# A minibinder on a hydroxysteroid dehydrogenase

The surface I'd like you to picture is an exposed strand edge with helices on either side. It belongs to a bacterial 3-alpha-(or 20-beta)-hydroxysteroid dehydrogenase, and our 65-residue binder covered it with a small sheet and a helix.

The target: MGRVDNKVALISGGARGMGASHARLLVAEGAKVVIGDILDDDGRNLADELGPAARYVHLDVTKPEHWTAAAATAVGEFGRLNVLVNNAGIINYGPLKTFDLTKWQHILDVNVTGTLLGIQAVIDPMIAANGGSIVNISSIEGLRGAAWVHGYVTSKWAVRGLTKSAALELAPTTFGSTPFTRVSSALR

The starting binder: MSSSSDRPFLFAEIDPEEVRLILITSSDGEEVEETIFDEEDFEVDEDETEEEISEKMFEIVLDYL

The two are predicted to dock like this:
């Protein structure tokens, strides 16, 4: 029996790198996984490697309908959805004075709006599963100490703020647990 | 201990760039951040990649899921 028996995880950016490593670890410890990415060949190859515990879906995190389909795959194929791993993210660069606004908006769309859309998509399945866990992976490979990452740094702080406000709304009233305060009617 | 064992909604932030694992919960009508470890507590080998560090941190997160 693994540490995460009976968990079903949806992983964004799961076809390569850290996301693939997390998918492999979750399956090795007893979970089922839905691997979401735009890198379809890599994602399908990983799902084939992991066998019946894994499925691959095309997931552009900026598209709500892709998130809806990914969540439906988790519930349809594995019966529940109770873990979300927000691993998809991008980085781009530029000096502050001339940072390209198209690059700026794109990184906010992927890293911030994409995170919001993922959270929105898993609320109802996680309520149905009597709870869930959302894991944010806040790292880009090979960039420790890099300068000129103004959009990326901004997106990390925005995601942290979003996470805090989501936790205030969802935690005590949404999942049938009210360990310290009674707030269920205030949050619907 | 264990806000996580009965809590249906858990947020975790894994940040291997700053060598930090934080749990973010809300259990008294306020958000609560609990730092599981940071760079004072977690020794990173000079040869480790951010992916390897993230994987070590994710191993710890599994016990909270």

Nothing was measured; every structure and binding effect was a model's prediction. A script chose the changes, and each variant was compared with the baseline, the best design so far. Changed residues are always the binder's, and the partners they touch are the target's.

## The paired strand and the binder's helix

We began with F9T and E59Q. Phe9 had rested against Met126, Ile134 and Leu170, while Glu59 had a salt bridge to Arg3. If I had to sum up the prediction in a word, it'd be neutral, so the baseline stayed. In a shifted pose, Thr9 only grazed Gly132, and Gln59 hydrogen-bonded to Arg3. The contacts didn't explain why the lost packing cost so little.

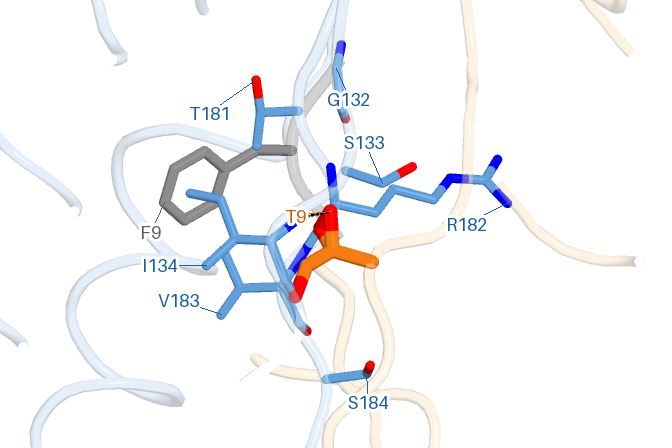
F9T near target Gly132 and Ile134, with the old side chain gray, the new one orange and target residues blue. Here and below, any dashes link polar atoms that lie close in one sampled model; only those that persist from model to model count as bonds in the text.

Next came S26W and F58S. Ser26 had touched Leu168, and Phe58, on the helix, had nestled among His22, Leu26 and Val85. The computed effect on binding was essentially null, and neither was kept. The binder shifted, with Trp26 against Ala171 and Pro172 and Ser58 hydrogen-bonding to His22. Those gains may have offset the missing phenyl ring.

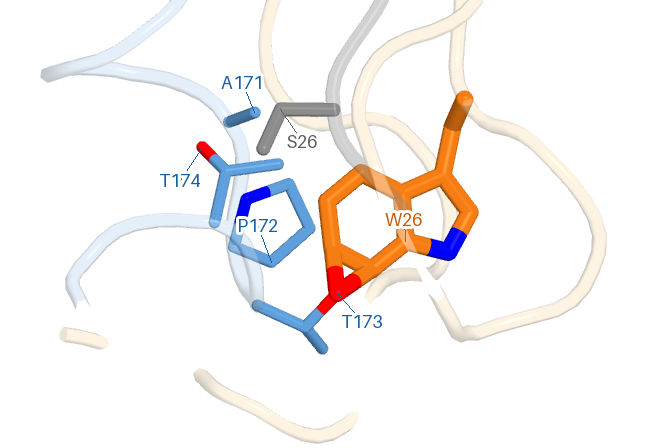
S26W beside target Ala171 and Pro172.

G29E and I53G changed a loop glycine that brushed Leu168 and a helix isoleucine that brushed Arg144. This variant was predicted to leave the binder less able to bind, and was dropped. No reliable pose emerged. Perhaps the fold suffered, since glycine often suits turns and destabilizes helices.

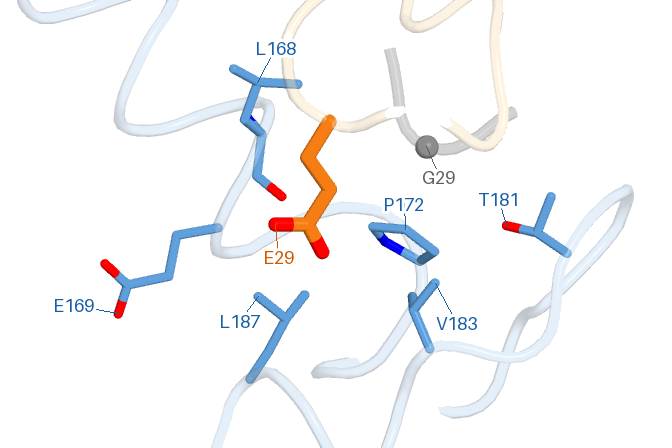
G29E laid onto the earlier pose, near target Leu168 and Glu169.

E13Q and F58D removed Glu13's salt bridge to Arg160 and Phe58's ring beside Leu26 and Val85. Edited this way, the binder was expected to bind less strongly, so the baseline held. It couldn't be placed with confidence, but I suspect a carboxylate was unwelcome in that greasy patch.

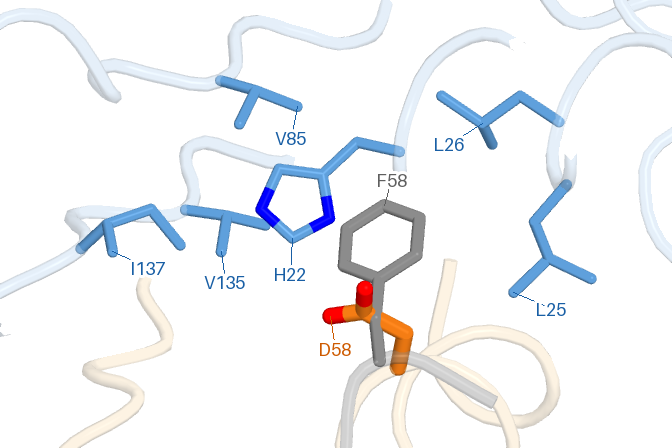
F58D among target His22, Leu26 and Val85.

Then R7M, T35I, E51D and L62V arrived together. Arg7 had grazed Pro179, Thr35 had no steady partner, Glu51 lay near the like-charged Glu141, and Leu62 touched Arg3, Val4, Leu25, Leu26 and Glu29. In a word, the prediction was better, and this became the baseline.

Asp51 touched Met18, Val62 kept only Arg3, and Met7 and Ile35 made glancing contacts. The pose shifted, and binder Glu34 took over the salt bridge to target Lys164. Reduced repulsion may have helped, though no change was isolated.

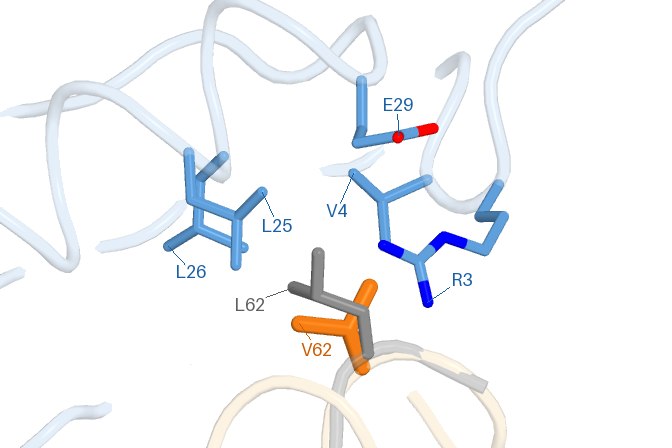
L62V beside target Arg3, Val4 and Leu25.

## The sheet and the neighboring hydrophobic patches

F9Y and R20L changed a ring lying against Met126, Ile127 and Leu170, and an arginine close to Arg160. The predicted effect came out null, and both were set aside. Tyr9 retained Met126 and Leu170, while Leu20 hardly reached Arg160. Removing that repulsion brought no evident gain in this pairing.

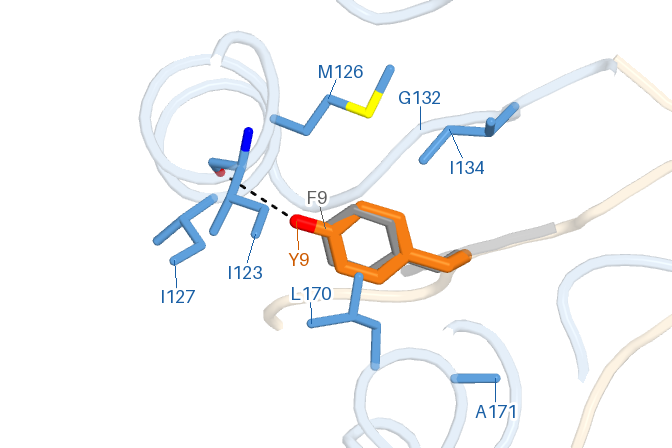
F9Y among target Met126, Ile127 and Leu170.

With F11L and F58V, the residues in play were Phe11, against Ile134, Thr163, Ala166, Ala167 and Leu170, and Phe58, in its patch around Val85. The model left this binder less able to bind, and the baseline stood. Leu11 moved to Asn136, Ser138 and Arg160, and Val58 lost Leu26 and Val85. Binder Pro8 paired with Ile134 instead of Gly132, suggesting that the strand slipped without these large anchors.

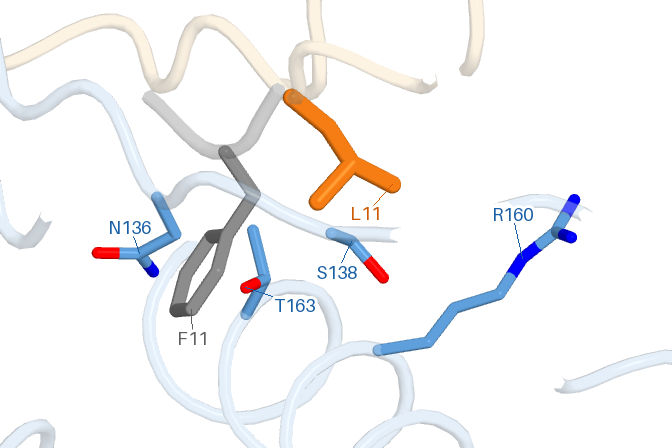
F11L with target Asn136, Ser138 and Arg160, the old binder overlaid on the new pose.

Now consider S26D, E30T, I35F and F58H. Ser26 had touched Pro172, Glu30 had skimmed Pro179, Ile35 had skimmed Val183 and Leu187, and Phe58 occupied its usual patch. So edited, the binder was predicted to bind far less strongly, and was discarded. There was no dependable pose to inspect. A polar ring among hydrophobic residues was one possible cause.

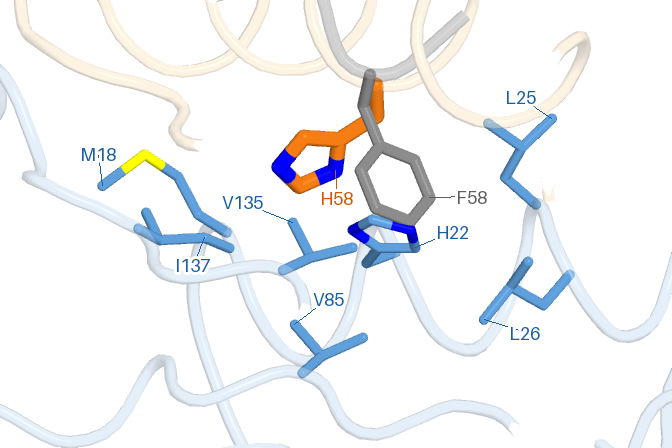
F58H among target His22, Leu25, Leu26 and Val85.

## Around the target's Arg160 and Lys156

D6K and E13L changed Asp6, which had no steady contact, and Glu13, which hydrogen-bonded to Ser138 and paired with Arg160. My word for that prediction would be better, and both entered the baseline. Lys6 stayed free, while Leu13 lay against Asn136 and Arg160. Leucine may have suited arginine's hydrocarbon stem, although the binder also became less negative overall.

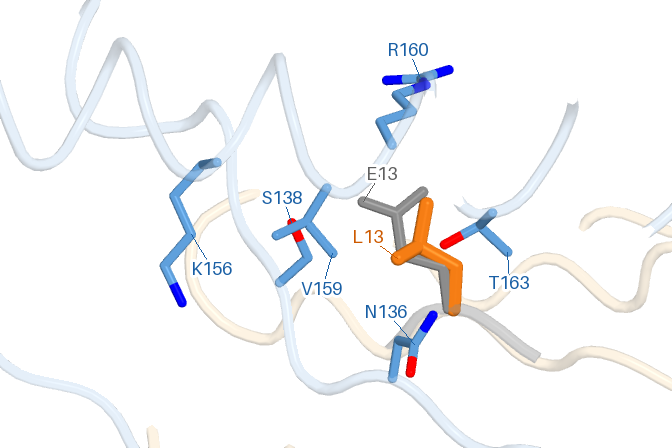
E13L beside target Asn136, Ser138 and Arg160.

R20E and S54Q followed. Arg20 still faced Arg160, and Ser54 scarcely reached Met18 and His22. The computed effect on binding was favorable, and both were carried forward. Glu20 formed a salt bridge with Arg160, while Gln54 leaned on Met18 and hydrogen-bonded to His22. Turning repulsion into attraction plausibly helped, as might glutamine's longer reach.

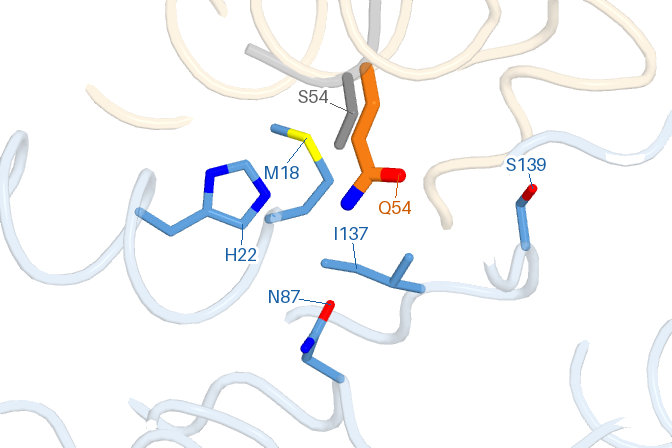
S54Q beside target Met18 and His22.

Another variant combined F11M, E31Q, E50I and E55N. Phe11 sat in its hydrophobic site, Glu31 had no steady partner, Glu50 paired with Arg144, and Glu55 hydrogen-bonded to Ser21. It was predicted to leave the binder about as able to bind, and wasn't adopted. Met11 kept most of the ring's contacts and Asn55 kept Ser21, which may explain the tolerance. Ile50 still touched Arg144, without the salt bridge.

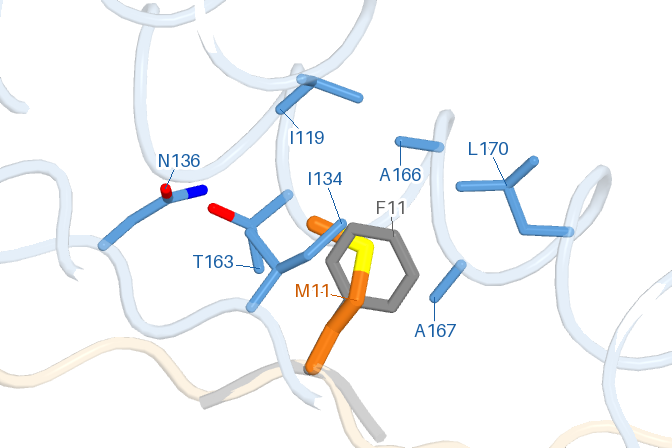
F11M among target Ile134, Thr163 and Ala167.

What about E17S and I24F? Glu17 had a polar network including Ser139, Tyr152 and Lys156, and Ile24 lay on Thr163, Lys164 and Ala167. With these changes, the binder was expected to bind about as strongly, so the baseline remained. Ser17 hydrogen-bonded to Lys156, and Phe24 kept the same neighbors. The larger network was apparently dispensable here.

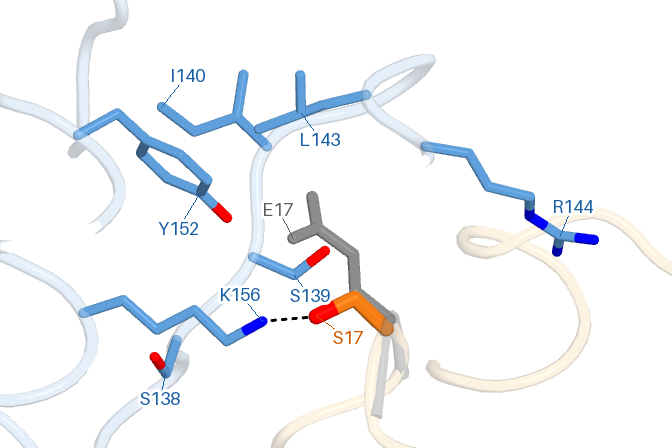
E17S near target Ser139, Tyr152 and Lys156.

## The binder's ends and outer loop

M7A and L65M changed Met7, which touched Ile127, and the terminal Leu65, which touched Val4 and Val83. Summed up in a word, predicted binding was better, and the baseline took both. Ala7 only brushed Ala171 and Thr173. Met65 kept the old partners and added Leu26, so its flexible chain may have fitted better, though either change could have contributed.

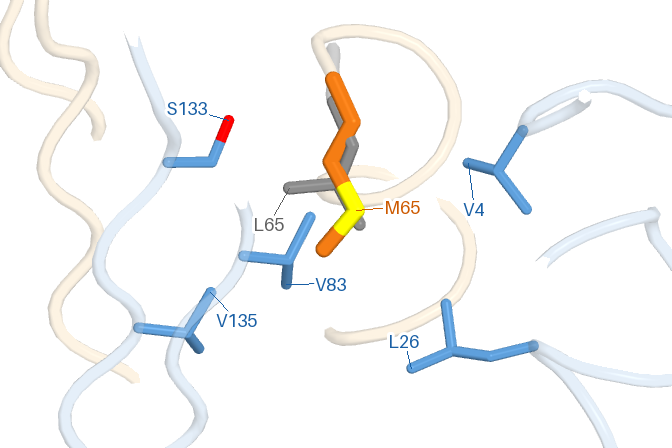
L65M among target Val4, Leu26 and Val83.

A7M and S27I replaced that lightly engaged Ala7 and a loop serine with no steady partner. The modelled effect on binding was unfavorable, and neither stayed. Met7 now touched Asn130, Ile27 found no partner, and binder Ser26 lost Ala171. Alanine may have been preferable at position 7, or isoleucine may have disturbed the loop.

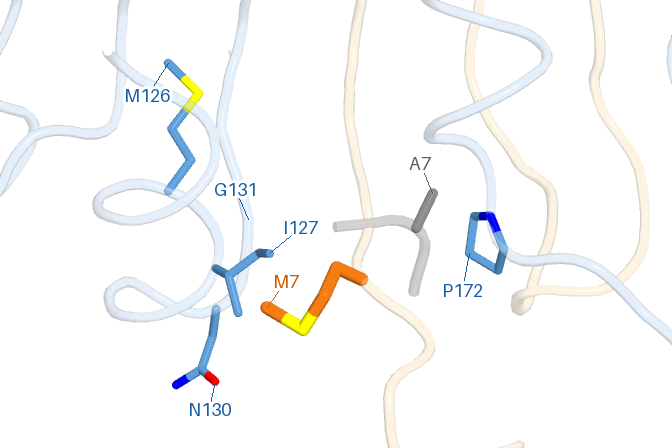
A7M near target Ile127 and Asn130, the old binder overlaid on the new pose.

M1P and D28E changed the first residue and a loop aspartate, neither in steady contact with the target. This variant was predicted to leave the binder far less able to bind, and was rejected. Neither new residue engaged the target. Elsewhere, binder Phe9 lost Ile134 while new salt bridges appeared, but the contacts didn't explain so large a drop.

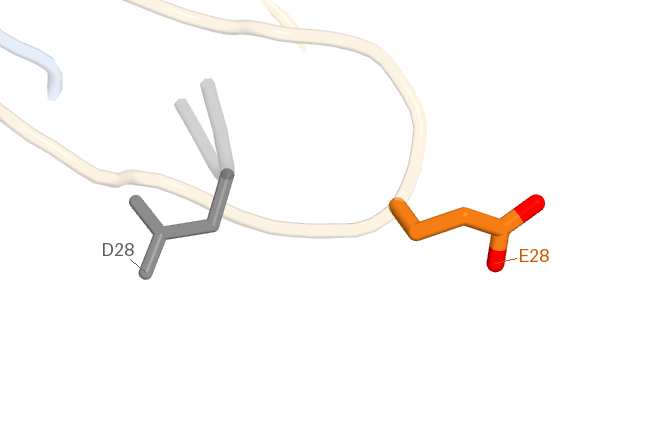
D28E, with no target residue close enough to be drawn.

## The whole interface

The best design carried D6K, R7A, E13L, R20E, T35I, E51D, S54Q, L62V and L65M. It was predicted to bind far better than the start, with a confidently modelled interface.

Its sequence: MSSSSKAPFLFALIDPEEVELILITSSDGEEVEEIIFDEEDFEVDEDETEDEIQEKMFEIVVDYM

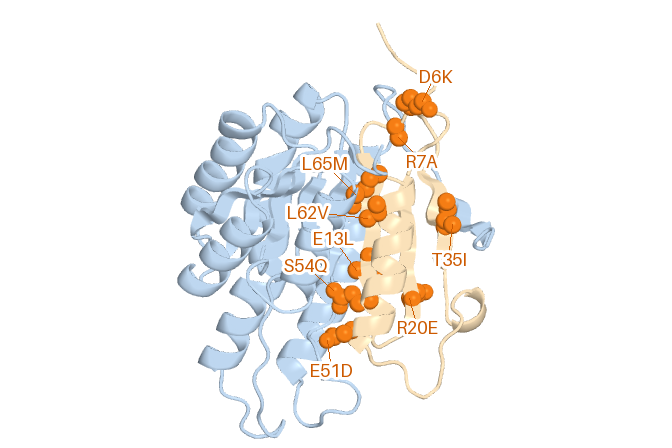
The final complex, with the target pale blue, the binder pale orange and side chains that differ from the start as orange spheres.

So what did this target want? The predictions favored binder residues 8 to 14 pairing backbone to backbone with target Gly132 through Ser138, with a large hydrophobic side chain, phenylalanine or methionine, at position 11. Binder Phe58 and Met65 covered the patch around target Leu26, while position 9 was more forgiving. Near target Arg160, the favored designs had leucine at 13 and an acid at 20; near target His22, they had glutamine at 54.

The predictions argued for caution with the binder's loop at 27 to 29 and with replacing Phe58: aspartate, valine and histidine there all appeared in losing variants, although serine was tolerated alongside Trp26. Every variant combined changes, so these remain inferred preferences.